The target is the DUF3347 domain-containing protein from Aliifodinibius salipaludis.

Target sequence: MTAYGQKHQHNDHLFEMLEHYMEVKDALTEDDESEAREHLKNLSEEAKNNEEMKSHEDHAEMHAEHHGQMLEALGNAQSADNIDDFRSAFADISKHLAKAVENQDYEGGEELHLQYCPMANNNDGAHWLSRNEEIINPYMGEKMPSCGVQKEHVDY

Starting minibinder sequence: QRHNFDFEIKDLDEEEVIKLLRALKKAYKKNPELREAVLKQIEKIERELDSDVMEFIEKILKELKNQ

Predicted starting complex, target first:
């Protein structure tokens, strides 16, 4: 395997998780629970495949902890009875995915922004990841689409 | 590039806080069911900032509470 292929395989899994995540996020910005759940299936399958395919070195203990927390959040989203509980689980998914991006030194070559709305998750506040600087809130949906801030954009 | 993925309102500069307050004001007008929650968040923001924006926050709170 070439060096490009091996590095690409590792970044491909996180990239694919981010792509599926963005589809869930975009559906939630439109208050579309059924579409969000459809894309959540793809995100969940990618998360499981990534862990089964990896032999771990220096990251084994940290990756295992994030894997468990990510799978738990995905499970909570799958079992949620309504969009509010789904969004609460989505906040946890967002948190763990952001930590994975940071911990893996992800260099996908595309913009990735960490955004925040203090009213999200019953006024507890929540973060999300976006490819765009524009604030389109996945927690408040059409009620408050522009509720959000970001400190700085991050290039990946 | 170095970055920090973990931030809260207290880490925002004045420009970002003003943008957030404008969004909250817009939400207050558009969504009567959220008005109490919006006021609560604006008051929380007021308490958490070493604020160069206190005059702006006070104007917003006065306007919203007098409606």

All structures, and all gains, losses and neutral effects reported here, are computational estimates rather than measurements.

## Mutant 1: E16Q+Q41T

It seemed from the prediction that E16Q+Q41T left affinity much higher, and the mutant became the current lead. In the binder's first helix, Glu16 had only grazed the target, whereas neutral Gln16 packed against target Val149 and hydrogen-bonded to the Gln150 backbone. In the second helix, Thr41 gave up the glutamine's hydrogen bonds to the target backbone but still lay against Pro118 and Met119 and bonded to Asn123. Threonine's methyl and hydroxyl plausibly suited this mixed surface, though neither mutation was tested alone.

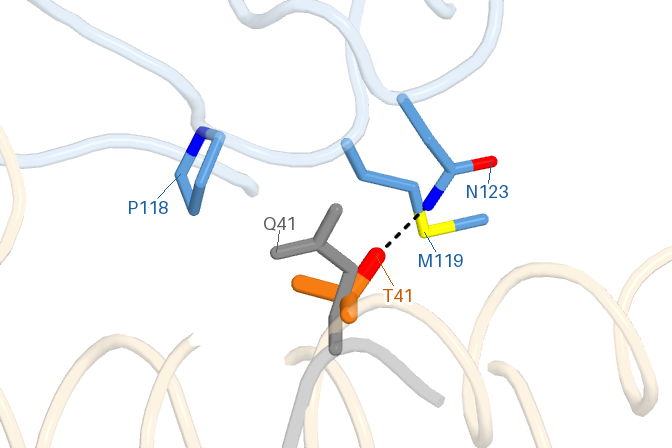
Q41T beside target Pro118, Met119 and Asn123, with the old side chain gray, the new one orange and target residues blue. The close-ups each come from a single predicted structure, whose polar contacts are dashed; some don't hold up in repeat predictions, and the text doesn't count them.

## Mutant 2: A27L

Applied to the current lead, A27L was predicted to disfavor binding strongly. Ala27, in the first helix, had rested on target Met144. Leucine reached target Met119 as well, but binder Leu34 lost its own contact with that residue, suggesting that the larger side chain crowded its neighbor.

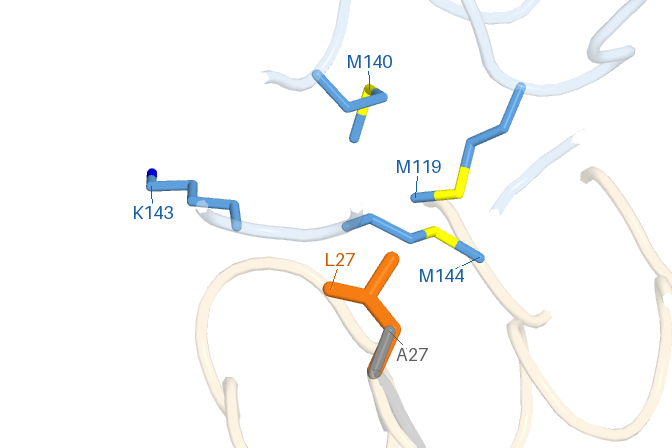
A27L with target Met119, Met140, Lys143 and Met144.

## Mutant 3: F7H+L24F

The F7H+L24F mutant looked like a wash in the model. Phe7, in the binder's N-terminal loop, had packed against target Tyr116, Val149, Gln150 and Lys151 and made a backbone hydrogen bond to His127; histidine held no lasting contact. In the first helix, Phe24 added target Met119 and Cys147 to the leucine's contact with Met144. Loss and gain may have canceled.

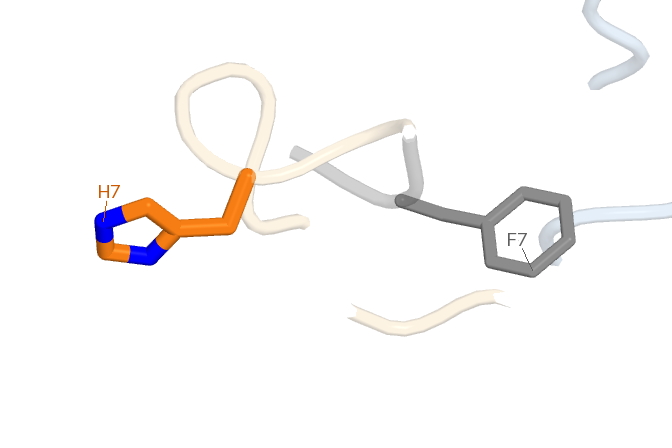
F7H, with the old binder superposed on the new pose and no target residue near enough to draw.

## Mutant 4: E8T+K40R

One would expect E8T+K40R to bind more weakly than the current lead. Binder loop residue Glu8 had lain against target Tyr116, which the shorter threonine scarcely reached. Position 40, in the second helix, only brushed target Asn123 as either lysine or arginine, so the clearer local loss was at position 8.

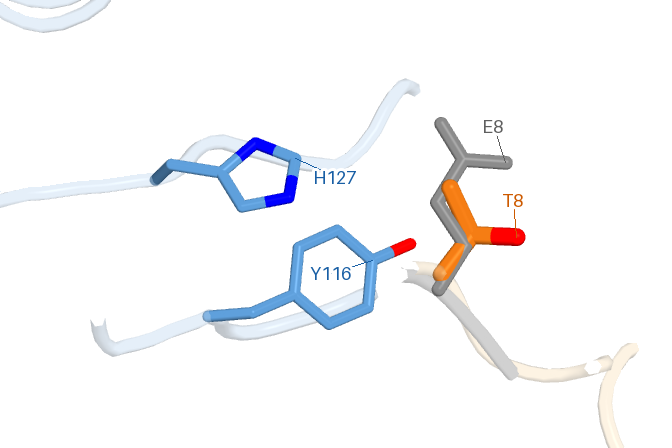
E8T with target Tyr116 and His127.

## Mutant 5: F7L+L24Y

Carrying F7L+L24Y, the binder was predicted to bind far worse. Its Leu7 kept target Tyr116, Lys151 and the backbone bond to His127, but lost Val149 and Gln150. Its Tyr24 touched the same target residues as Phe24 had. Placing a hydroxyl among sulfur-containing side chains may have been costly, but the contacts did not explain the gap between this pair and F7H+L24F.

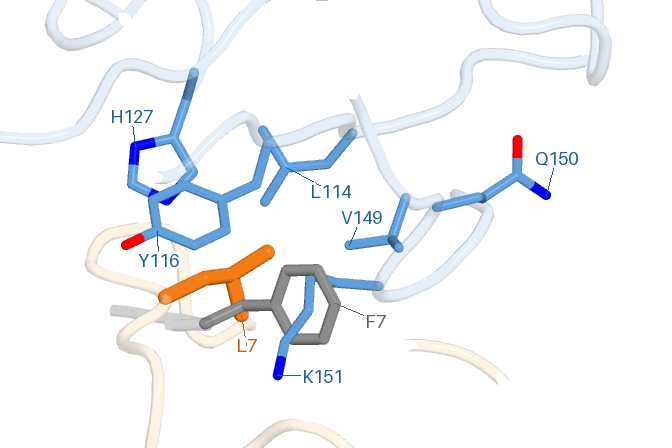
F7L with target Leu114, Tyr116, His127, Val149, Gln150 and Lys151.

## Mutant 6: F5N+N31A

F5N+N31A appeared to lower the computed affinity. Binder loop residue Phe5 had packed against Lys95 and Lys99 on a target helix and made a backbone bond to His127; small, polar asparagine merely skimmed His127. Between the binder's helices, Ala31 lost the asparagine's hydrogen bond to the target's Lys143 backbone. Either loss could have been responsible.

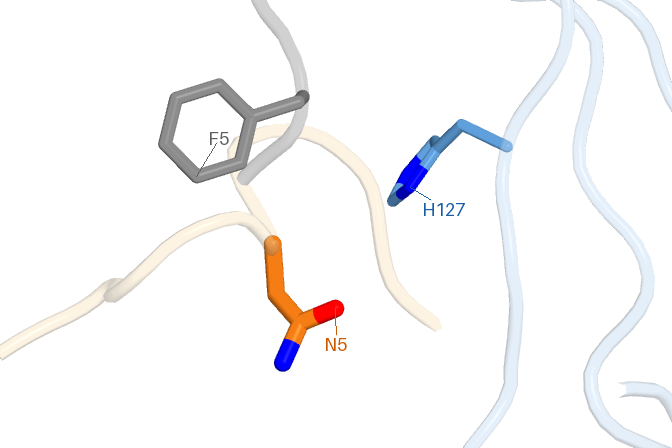
F5N near target His127, with the old binder superposed on the new pose.

## Mutant 7: L34W+A37I

In the second helix, L34W+A37I was predicted to disfavor binding. Trp34 extended the leucine's contact with target Met119 to Met140, Lys143 and Met144. Ile37 packed against target Asn122 and Asn123, but the backbone bond from Ala37 to Asn123 disappeared, as did that from binder Asn31 to target Lys143. The added bulk apparently did not repay the lost hydrogen bonds.

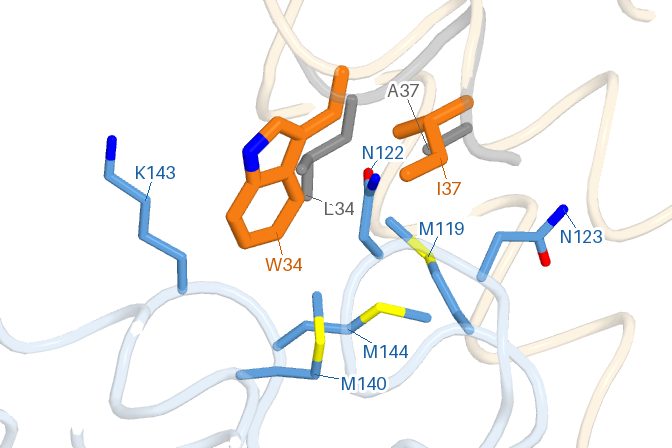
L34W+A37I with target Met119, Asn122, Asn123, Met140, Lys143 and Met144.

## Mutant 8: N31Y

N31Y looked like an improvement in the model and was carried forward into the current lead. Binder Tyr31 exchanged the hydrogen bond to the target's Lys143 backbone for packing against that residue, plausibly because an aromatic face suits lysine's long aliphatic stem. Elsewhere, binder Ile9 gained target Tyr116, and binder Leu20 and Ala23 gained target Cys147, although binder Leu24 left target Met144.

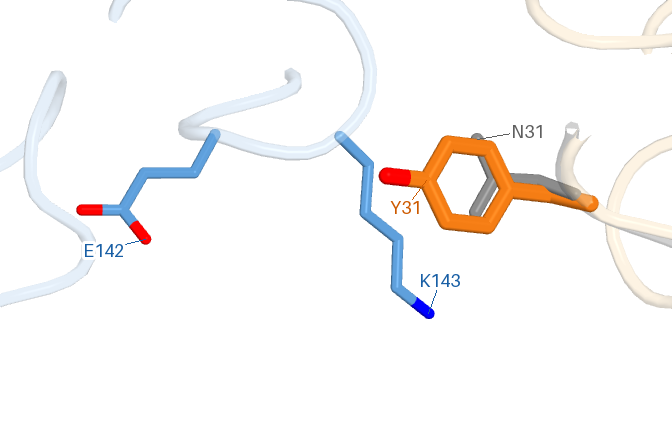
N31Y with target Glu142 and Lys143.

## Mutant 9: F7Y

The F7Y variant was expected to bind more weakly than the current lead. Of the phenylalanine's target partners, tyrosine retained only Lys151, and binder His3 and Asn4 lost their hydrogen bonds to target Glu102. The hydroxyl seemingly fitted poorly and unsettled the loop.

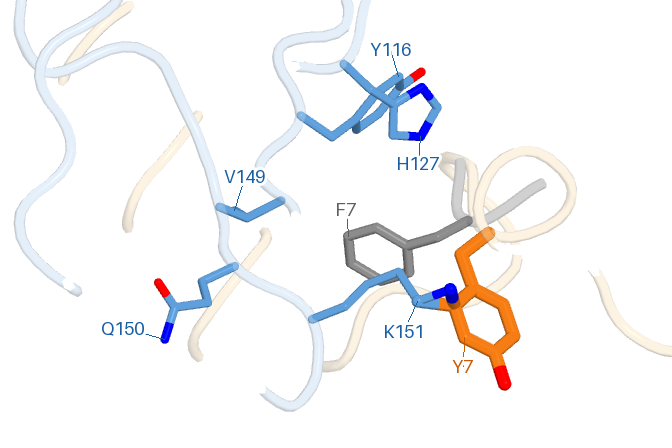
F7Y with target Tyr116, His127, Val149, Gln150 and Lys151.

## Mutant 10: E8T

With E8T alone, the binder was predicted to bind worse. Packing against target Tyr116 again dwindled, with no other contact changes. Glutamate's methylene groups probably supplied a reach that threonine lacked, and this mutation may have sufficed to explain E8T+K40R.

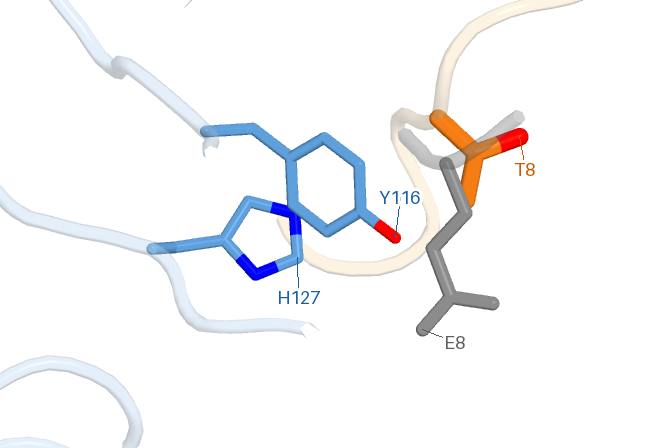
E8T with target Tyr116 and His127.

## Mutant 11: L12M+D50S

L12M+D50S seemed to leave the modelled affinity lower. Binder loop residue Met12 packed against target Val149, which leucine had only grazed, while position 50 made no stable target contact before or after. Binder Leu20, however, lost target Gly148 and Val149, and binder Ile9 lost target Tyr116. Methionine may have made its contact at their expense.

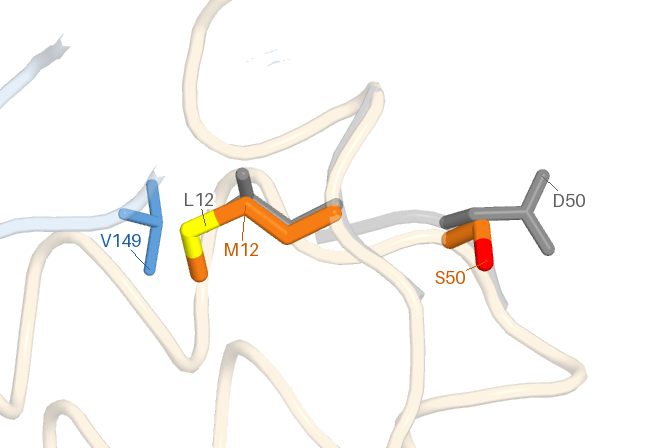
L12M+D50S, with target Val149 shown.

## Mutant 12: A27M

Applied to the current lead, A27M strongly disfavored binding in the prediction. Like leucine, methionine added target Met119 to the contact with Met144 and cost binder Leu34 its hold on Met119. Binder Leu20 and Ala23 also lost target Cys147. That branched and flexible side chains fared alike pointed to a lack of room.

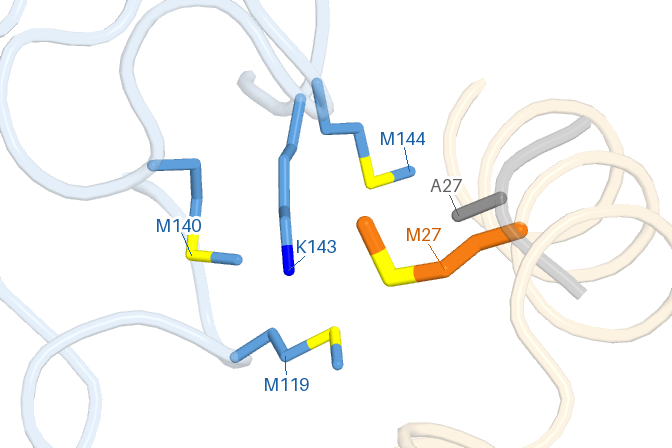
A27M with target Met119, Met140, Lys143 and Met144.

## Mutant 13: E8L+I9A

The E8L+I9A mutant looked like a long step backward in the model. Binder Glu8 and Ile9 had both packed against target Tyr116, with Ile9 also on Pro118, and neither replacement kept a lasting contact. The backbone bonds from binder Asn4 and Phe7 to target Glu102 and His127 vanished too, suggesting that the pair had helped position the loop.

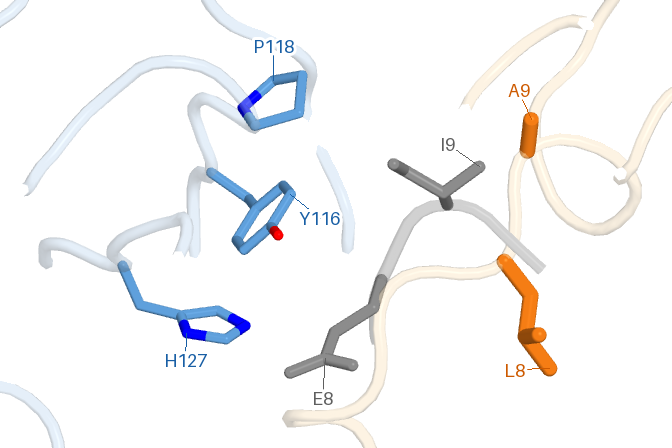
E8L+I9A with target Tyr116, Pro118 and His127.

## Mutant 14: K19H

One would expect K19H to bind about as tightly as the current lead, and it was not retained. Lys19, in the binder's first helix, had brushed target Ile135 and Gly148; histidine hydrogen-bonded to the backbone of Ser146 and Gly148. Such bonds may do little more than replace those made with water.

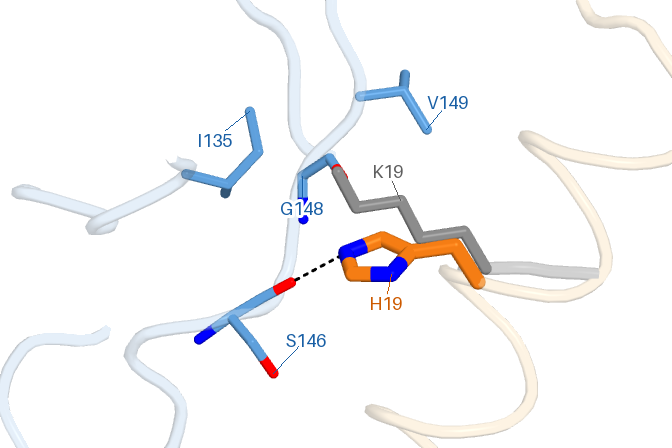
K19H with target Ile135, Ser146, Gly148 and Val149.

## Mutant 15: F5M

Carrying F5M, the binder was predicted to bind like the current lead, which stayed unchanged. Its Met5 preserved the backbone bond to target His127 and the packing on Lys95, exchanging Lys99 for contacts with Ala98, Leu114 and His127. A sizable nonpolar side chain apparently sufficed here, even without a ring.

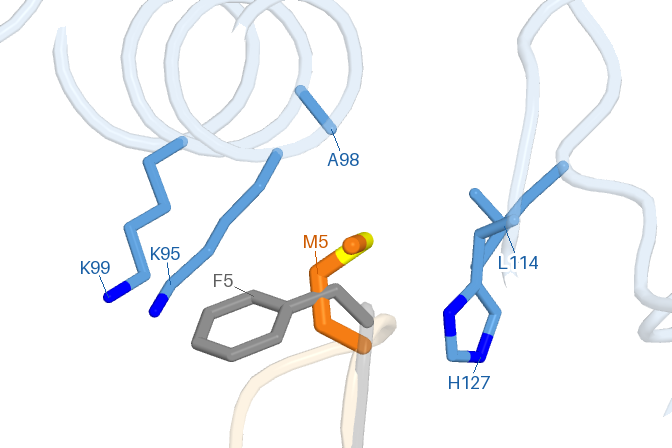
F5M with target Lys95, Ala98, Lys99, Leu114 and His127.

## Mutant 16: L12M+K40R

L12M+K40R appeared to leave the computed affinity much lower. Binder Met12 reached target Val149 and Lys151, while Arg40 remained marginal to target Asn123. Binder Phe7 lost target Val149, and binder Asn4 its backbone bond to target Glu102. As before, Met12 may have competed with neighbors for Val149, although neither mutation was isolated.

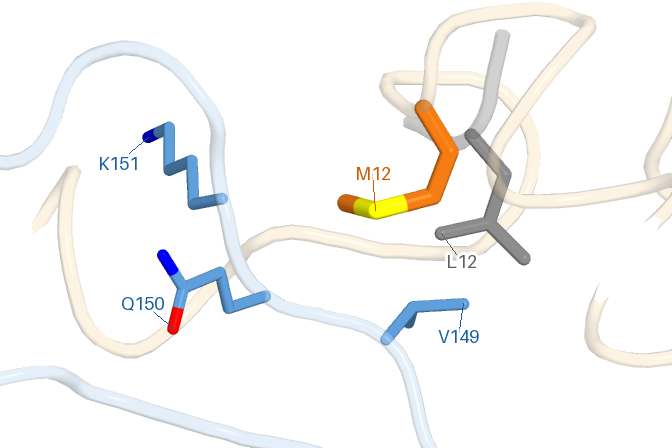
L12M with target Val149, Gln150 and Lys151.

## What the predictions favored

The best design combined E16Q+Q41T+N31Y. It had a confidently modelled interface and was predicted to bind far better than the starting binder.

Final sequence: QRHNFDFEIKDLDEEQVIKLLRALKKAYKKYPELREAVLKTIEKIERELDSDVMEFIEKILKELKNQ

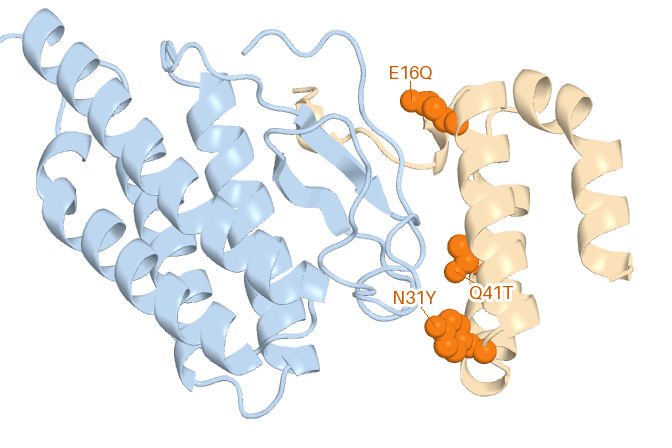
The final complex, with the target pale blue, the binder pale orange and the side chains differing from the start as orange spheres.

In the binder's N-terminal loop, the predictions favored phenylalanine or methionine at position 5 and phenylalanine at 7, both making backbone bonds to target His127. They also favored keeping Glu8 and Ile9 against target Tyr116. The target's Cys147 to Gln150 stretch was served by binder Gln16, Leu20 and Ala23, which offered nonpolar packing and a neutral hydrogen-bonding partner.

Around target Met119 and Met144, the preferred arrangement was a small binder Ala27, leaving room for Leu34, with Val38 also on Met119. Binder Tyr31 supplied a ring against target Lys143, and Glu33 a salt bridge to it. Binder Thr41 offered a compact, partly polar side chain to target Pro118, Met119 and Asn123.

The clearest things to avoid were bulk at binder position 27, tyrosine at 7 and threonine at 8. Met12, Arg40 and the Trp34 and Ile37 pair were disfavored only in combinations. Throughout, a larger side chain's new contacts tended to bring no predicted benefit when its neighbors lost their own.